Side-chain changes in a minibinder against NrdR

The target was the bacterial transcriptional repressor NrdR.

Target sequence: MRCLACHYPDTKVTDSRLAGDGLAVRRRRMCQKCGFRFSTYEEHEILNLTIVKRNGNKVPYAREKLESGIKKSFQKRPITDENFRMLISHIERDIEILGTPEVTSSDVGEIVMEHLKSIDDVAYIRFASVYRSFTDAESFRQELKTLTPLSHVSRTRAGKARKNMPRRKNPKYRTKK

Starting binder sequence: MKYDFSGLTLEQLELYADAAEIAYEAFLARERGEEGFPSKDFDRSKPEDYPILAERVREAKEAYRRRR

The predicted pose of the binder on its target:
């Protein structure tokens, strides 16, 4: 890989670590000519996948369309860029595991909802409100009953071990676990 | 007459209003030909849903405001 600073064509890997919950590799590189150090991020890429829309039309899969569709669900929700990238990587893995060159938009929607349900209940409900077309408060309440309690709805009185996350101006977000 | 929100807690009603607004905005964006979530690939909304979605947003927000 070419050096980012001097464009020398030979840079060497000095360290490699798993990232993205094991689905990616972060590598530290150093230019062998000028010594410039930089990092690269290697992740899987979906190729030759076709999305079959509800009207029967077929379009190529585009990661950008998936990302933009999910990002709106996180409007005003705390999520780091790294955690969002990991979410997308997990969704793409599950799409690939279907093992077919064509998947329906419904298959993708179900995969997205399952991942959102485990990460952010507000984002899940926002995505589901369009995808499942909630028509009344009872259907909405039934969907809410399938969730872990919403983070701003529930409070625990359990003793406060100090592992609690002070939220900083850093881009670090709390995890859902 | 109006929708019955009495089965929702105040926080659930706020979330319902927020989710209803997201669905309404997704429909408007599609009618403008804009990409966005949910895109035309995931959206189940139909043109005849427009008045229903708009009314639900208004009623849910009003019910929340009255109970808050």
């Amino acid at each position: 890989m070419r050096c980012l600073a001097c464009h020398y064509p030979d840079t060497k890997v000095t360290d490699s670590r798993l990232a993205g919950d094991g689905l990616a590799v972060r590598r530290r590189r150093m230019c062998q000519k000028c010594g410039f150090r930089f990092s690269t991020y290697e992740e899987h890429e979906i190729l030759n996948l076709t999305i079959v829309k509800r009207n029967g039309n077929k379009v190529p899969y585009a990661r950008e369309k998936l990302e933009s569709g999910i990002k709106k669900s996180f409007q005003k929700r705390p999520i780091t860029d790294e955690n969002f990238r990991m979410l997308i990587s997990h969704i793409e893995r599950d799409i690939e595991i279907l093992g077919t060159p064509e998947v329906t938009s419904s298959d993708v929607g179900e995969i997205v909802m399952e991942h959102l349900k485990s990460i952010d209940d507000v984002a899940y409900i926002r995505f589901a409100s369009v995808y499942r077309s909630f028509t009344d408060a009872e259907s909405f309440r039934q969907e809410l009953k399938t969730l872990t309690p919403l983070s701003h709805v529930s409070r625990t009185r359990a003793g406060k071990a100090r592992k609690n996350m002070p939220r900083r101006k850093n881009p670090k977000y709390r995890t859902k676990k | 007459m109006k929708y019955d929100f009495s089965g929702l807690t105040l926080e659930q009603l706020e979330l319902y209003a927020d989710a209803a607004e997201i669905a309404y905005e997704a429909f408007l964006a599609r009618e403008r030909g804009e990409e966005g979530f949910p895109s035309k690939d995931f959206d189940r909304s139909k043109p005849e849903d427009y008045p229903i979605l708009a009314e639900r947003v208004r009623e849910a927000k009003e019910a929340y405001r009255r109970r808050r």

Every structure and binding outcome here was computed, not measured.

The first candidate changed binder Leu15 to Tyr, Phe37 to Asn and Asp43 to Arg. Leu15, in the first helix, had rested against target Val122, Ile125 and Phe140. In the binder's loop, Phe37 had grazed target Gly69 and Phe127, and Asp43 target Arg54 and Val130. After these mutations, the binder showed a predicted loss in affinity relative to the starting design, which remained the running best. No reliable binding mode emerged. Tyrosine may have been too bulky or polar for the hydrophobic patch, though its effect was not isolated.

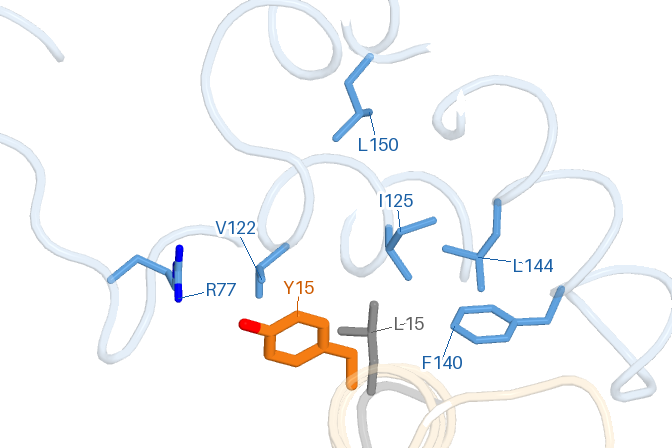
Leu15 to Tyr near target Val122, Ile125 and Phe140, with the old side chain gray, the new one orange and target residues blue. Here and below, any dashes link polar atoms that lie close in one sampled model; the discussion ignores those that don't recur across predictions.

The next candidate paired Glu11 to Lys with Gly36 to Leu. Glu11, in the first helix, had brushed target His152, while Gly36 in the loop had no lasting contact. Under these mutations, predicted affinity did not move appreciably. Neither new side chain engaged the target steadily, which probably explained why both a reversed charge and added bulk were tolerated.

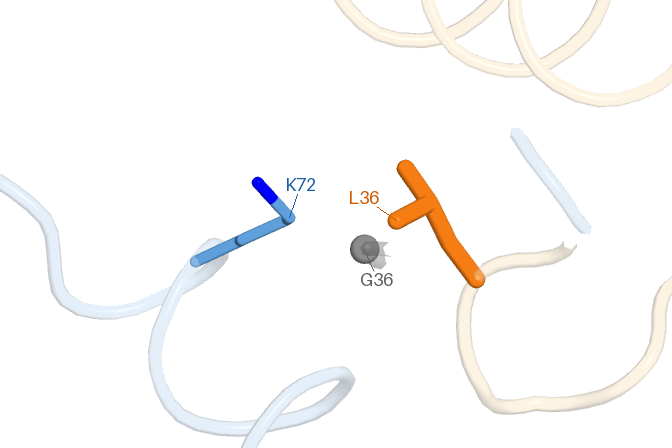
Gly36 to Leu, shown with target Lys72.

Three changes were then made to the starting binder: Glu11 to Trp, Phe37 to Tyr and Ser45 to Leu. Glu11 and Phe37 had only their glancing contacts, and the loop residue Ser45 had no steady partner. The computed outcome for binding was essentially no change. Trp11 lay against target Leu147 and Leu45 against target Val130, while Tyr37 skimmed target Ser68 and Gly69. The binder shifted, its Leu8 and Leu15 gaining target Leu144 but losing target Ala137 and Phe140, respectively. Gains and losses may have cancelled.

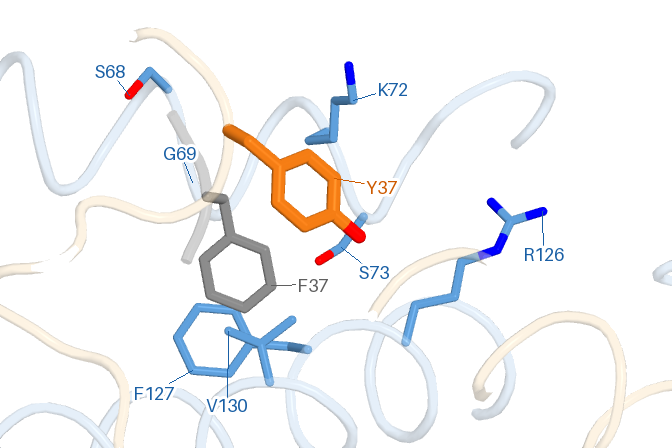
Phe37 to Tyr among target Ser68, Gly69, Lys72, Phe127 and Val130.

Another candidate combined Leu15 to Asp, Ala26 to Ser and Gly36 to Leu. Leu15 had occupied its hydrophobic patch, Ala26 in the same helix had met target Val130, and Gly36 had been unengaged. With these mutations made, the running best was predicted to be the better binder. The candidate could not be placed with confidence. Since Leu36 had been tolerated earlier, suspicion fell on the helix, especially on the cost of burying a carboxylate among nonpolar side chains.

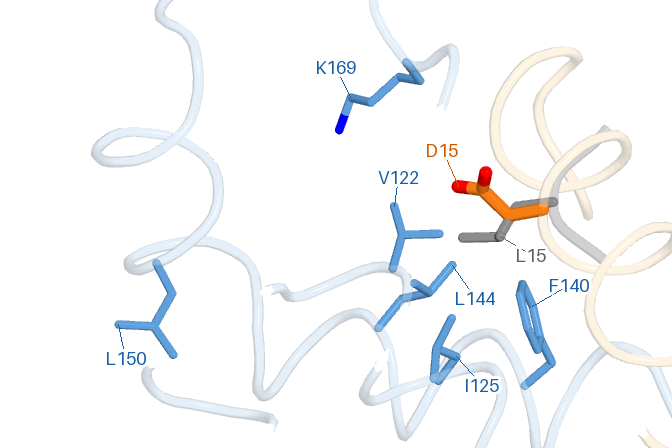
Leu15 to Asp, with target Val122, Ile125, Phe140 and Leu144.

Leu15 to Glu came with Phe37 to Gln and Arg56 to Phe. Besides the packed leucine and lightly engaged phenylalanine, this replaced an arginine of the second helix that had leaned on target Thr135 and hydrogen-bonded to its backbone. The prediction flagged this candidate as probably looser than the running best. It yielded no trustworthy pose. A charge at the hydrophobic patch was again a plausible cause, but either companion mutation could have contributed.

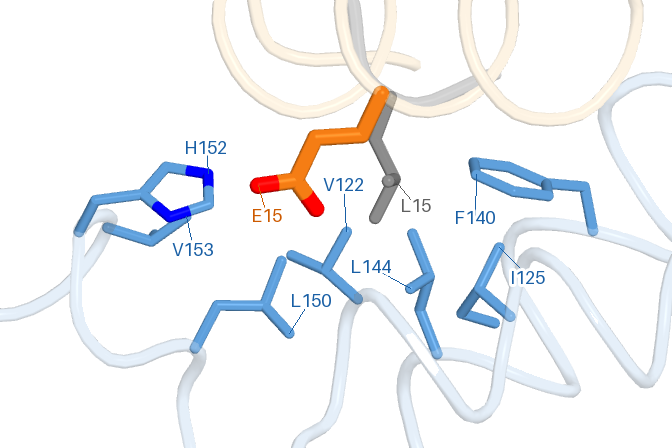
Leu15 to Glu, laid onto the earlier design's pose, with target Val122, Ile125 and Phe140.

Asp4 to Gly removed a side chain near the binder's amino terminus that had just reached target Ala137. After this mutation, the binder showed parity in predicted affinity with the running best. Gly4 made faint contact with target Ala137 and Arg141, and the aspartate appeared to have contributed little.

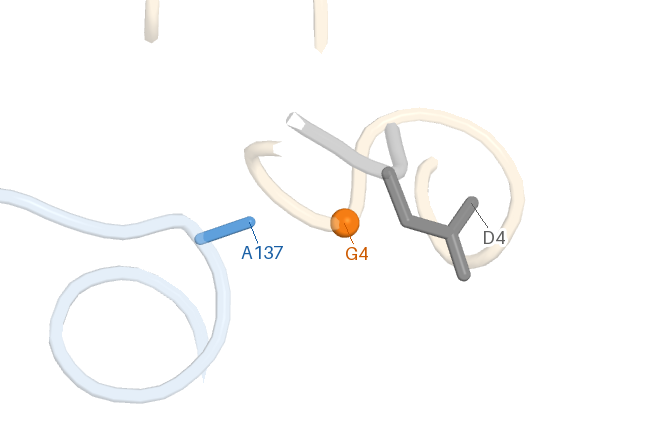
Asp4 to Gly beside target Ala137.

Leu15 to Met, made alone, altered the residue seated on target Val122, Ile125 and Phe140. Under this mutation, modelled affinity stayed about level. Met15 kept only target Ile125 as a packing partner. A flexible, nonpolar side chain of similar size was apparently sufficient, consistent with the poorer showing of candidates carrying tyrosine, aspartate or glutamate here.

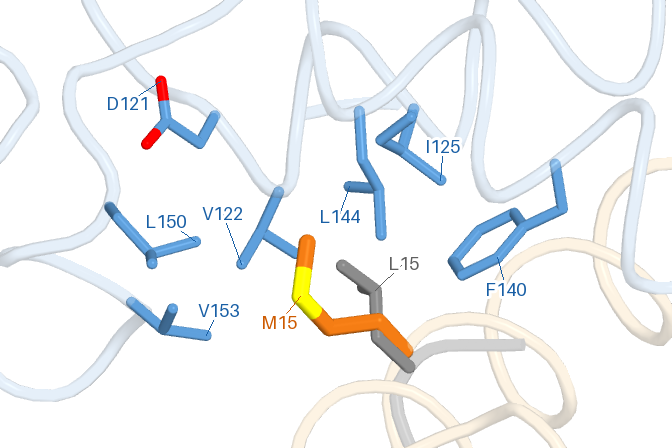
Leu15 to Met among target Val122, Ile125, Phe140 and Leu144.

A single change was made in the loop, Phe37 to Met, where the ring had lightly touched target Gly69 and Phe127. The predicted outcome for binding was no real change, and the starting design remained the running best. Met37 nestled against target Lys65, Leu66 and Gly69, with main-chain hydrogen bonds to target Lys65, Gly69 and Ile70. These richer contacts did not explain the level result.

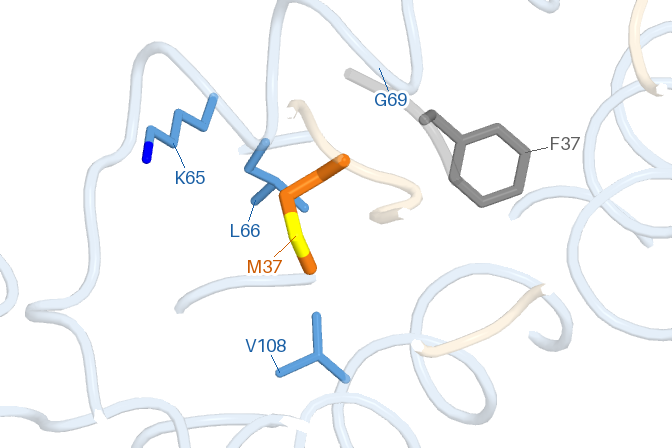
Phe37 to Met with target Lys65, Leu66, Gly69 and Val108, the old binder laid onto the new pose.

Gly36 to Asp and Lys40 to Trp replaced two loop residues that had lacked any steady hold on the target. With this pair in place, the running best was predicted to be outperformed, and both mutations were carried forward. Asp36 formed a hydrogen bond with target Ser68 and a salt bridge with target Lys72. Trp40 settled against target Ile51, Tyr61, Leu66 and Val108. A carboxylate beside a lysine and an indole on a hydrophobic surface could each have anchored the loop, and their shares were not separated.

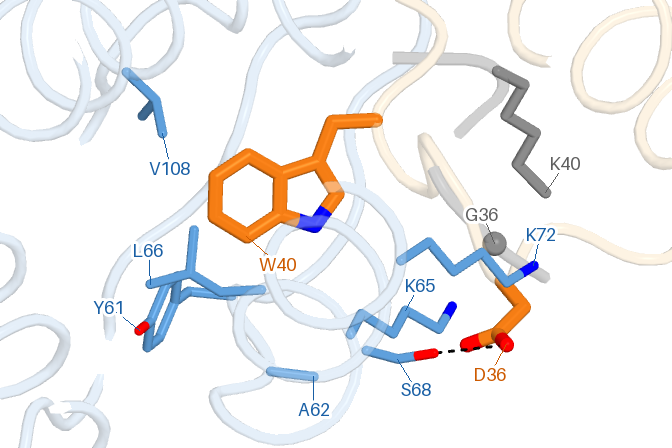
Lys40 to Trp and Gly36 to Asp with target Tyr61, Leu66, Ser68, Lys72 and Val108, the old binder laid onto the new pose.

On this new background came Glu35 to Asp, Phe37 to Thr and Phe42 to Met, all in the loop. Glu35 had grazed target Lys53 and Lys65, and Phe37 now pressed on target Gly69 and Phe127. Phe42 had contacted target Ser105, Gly109, Phe127, Val130 and Tyr131, its backbone hydrogen-bonding to target Arg54. Under these mutations, predicted affinity moved downward. Asp35 paired with target Lys72, but Thr37 and Met42 made only marginal contacts. The pose shifted, parting binder Pro38 from target Val130 and binder Trp40 from target Ile51. Lost packing probably outweighed the new salt bridge.

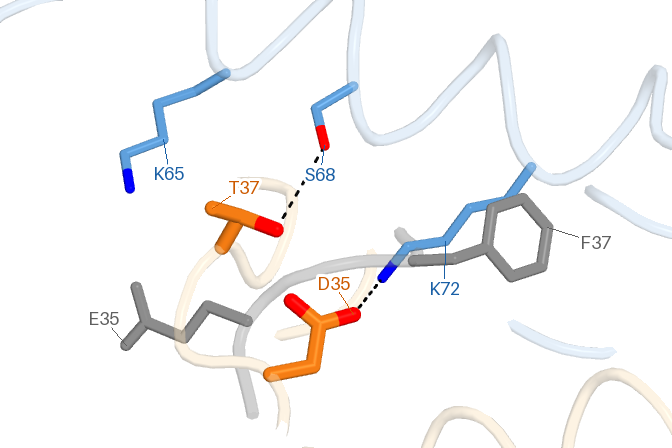
Phe37 to Thr and Glu35 to Asp with target Lys65, Ser68 and Lys72, the old binder laid onto the new pose.

The next changes were Asp18 to Glu, Phe37 to Tyr and Arg44 to Tyr. Asp18, in the first helix, had formed a salt bridge with target Arg126, Phe37 had lain on target Gly69 and Phe127, and Arg44 in the loop had sat near the like charge of target Arg54. The computed outcome for binding was a decline. Glu18 kept the bridge, Tyr37 met target Ser68, Gly69 and Lys72, and Tyr44 met target Val130 and Ser133. However, the binder shifted, its Ala26 and Pro38 leaving target Val130 and its Trp40 leaving target Ile51. That displacement may have cost more than relieving the repulsion gained.

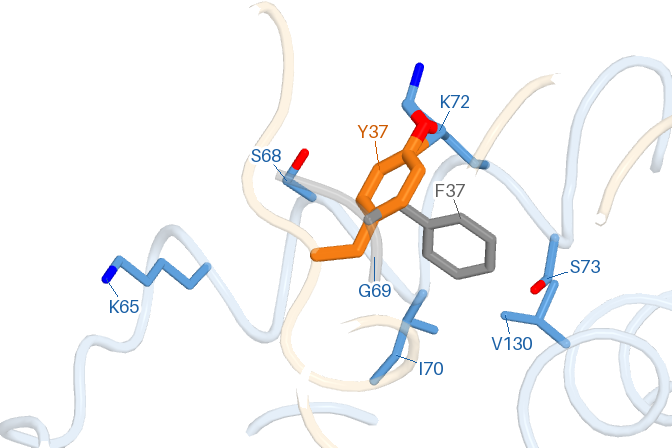
Phe37 to Tyr, with target Lys65, Ser68, Gly69, Lys72 and Val130.

Arg56 to Phe was then tried alone. In the running best, this arginine only skirted target Phe134 and Thr135. With the mutation made, the running best was predicted to be by far the better binder. No dependable pose was found, and the arginine's slight contacts did not account for so large a loss. The result also cautioned against blaming Glu15 alone in the earlier candidate that carried both mutations.

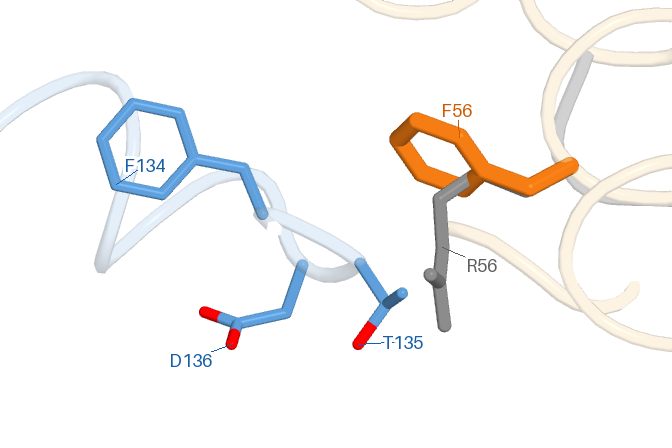
Arg56 to Phe near target Phe134, Thr135 and Asp136.

Phe42 to Leu trimmed the loop residue that had spanned target Ser105, Gly109, Phe127, Val130 and Tyr131 and made a backbone hydrogen bond to target Arg54. The prediction flagged it as probably tighter than the running best, and it was carried forward. Leu42 rested only on target Val130, so its own contacts did not explain the gain. A compact, branched side chain may have let the loop settle better. Methionine here had appeared in a poorer candidate, but alongside other mutations.

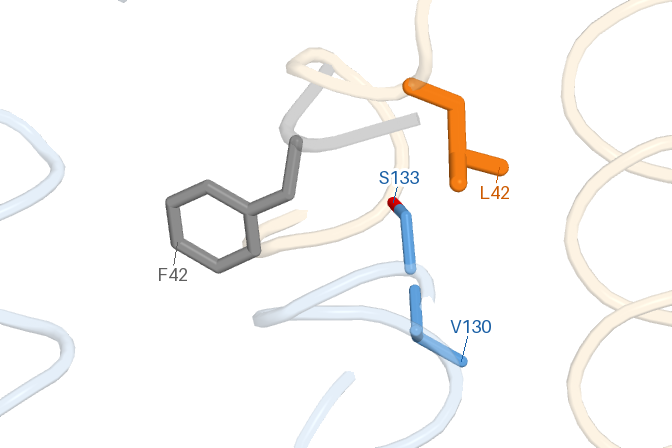
Phe42 to Leu with target Val130 and Ser133, the old binder laid onto the new pose.

Ala26 to Glu replaced the methyl group in the first helix that had touched target Val130. After this mutation, the binder showed a large loss in predicted affinity relative to the running best. Glu26 still reached target Val130 and formed a salt bridge with target Lys72, but binder Asp36 lost its packing against target Lys65 and Gly69 and its hydrogen bond to that glycine's backbone. The new carboxylate probably competed with Asp36 for the same lysine and unseated the loop.

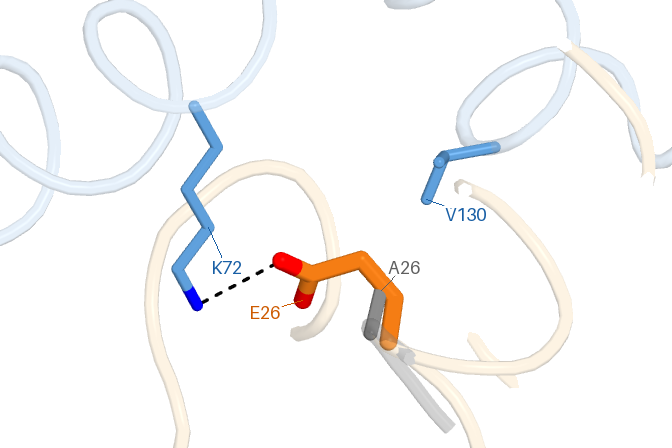
Ala26 to Glu beside target Lys72 and Val130.

Pro38 to Ile, Asp41 to Gly and Asp43 to Glu were made together in the loop. Pro38 had lain against target Phe127, Val130 and Tyr131. Asp41 had touched target Arg54, hydrogen-bonding to its backbone and to target Ser105, and Asp43 had no stable partner. Under these mutations, predicted affinity moved upward, and all three were kept. Ile38 fitted against target Gly69, Phe127 and Val130, while target Arg54 gained a hydrogen bond with the Gly41 backbone and a salt bridge with Glu43. Binder Phe37 traded target Ser105 for target Ile51, Tyr61 and Lys65, and binder Ala23 and Ala26 left target Ser129 and Val130, respectively. Glycine's flexibility, glutamate's reach and isoleucine's nonpolar bulk may each have helped the loop refit.

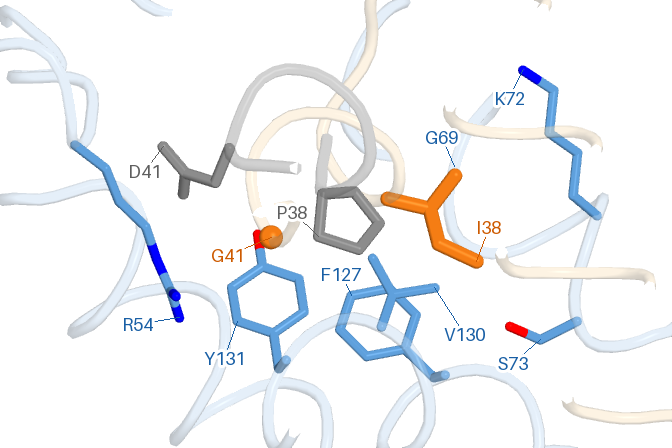
Pro38 to Ile and Asp41 to Gly with target Arg54, Gly69, Phe127, Val130 and Tyr131.

That candidate was the best overall and was predicted to bind far better than the starting design. It carried Gly36 to Asp, Pro38 to Ile, Lys40 to Trp, Asp41 to Gly, Phe42 to Leu and Asp43 to Glu, all in one loop, and its complex was modelled with confidence.

Final binder sequence: MKYDFSGLTLEQLELYADAAEIAYEAFLARERGEEDFISWGLERSKPEDYPILAERVREAKEAYRRRR

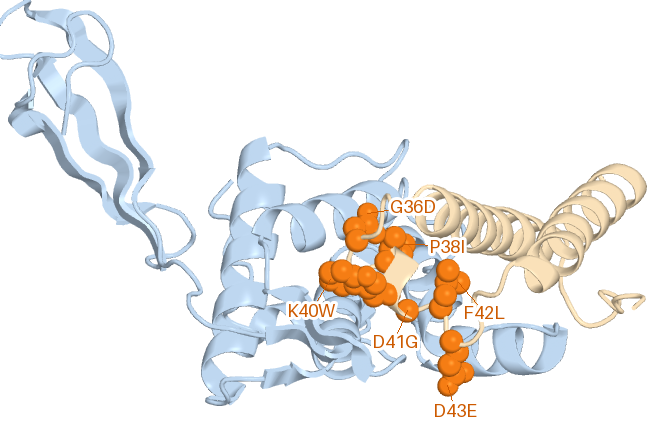
The whole final complex, with the target pale blue, the binder pale orange and side chains that differ from the start as orange spheres.

The predictions favored a binder that held NrdR with both its first helix and its long loop. In and near that helix, binder Leu8, Leu15, Tyr16 and Ala19 covered the hydrophobic surface around target Ile125 and Phe140, with leucine or methionine acceptable at position 15, and acidic Asp18 paired with target Arg126. In the loop, the predictions favored aromatic Phe37 and Trp40 near target Ile51 and Lys65, aliphatic Ile38 and Leu42 on target Val130, and glycine at position 41. Binder Glu35, Asp36 and Glu43 supplied acidic partners for target Lys53, Lys72 and Arg54, respectively, although most of these loop features were tested only in combination.

The predictions disfavored glutamate in place of the binder's small Ala26 and phenylalanine in place of its Arg56. Less certainly, they disfavored acidic residues or tyrosine at binder position 15, and combinations that drew the loop away from target Ile51 and Val130. Added contacts alone did not ensure better predicted binding, particularly when they displaced existing ones.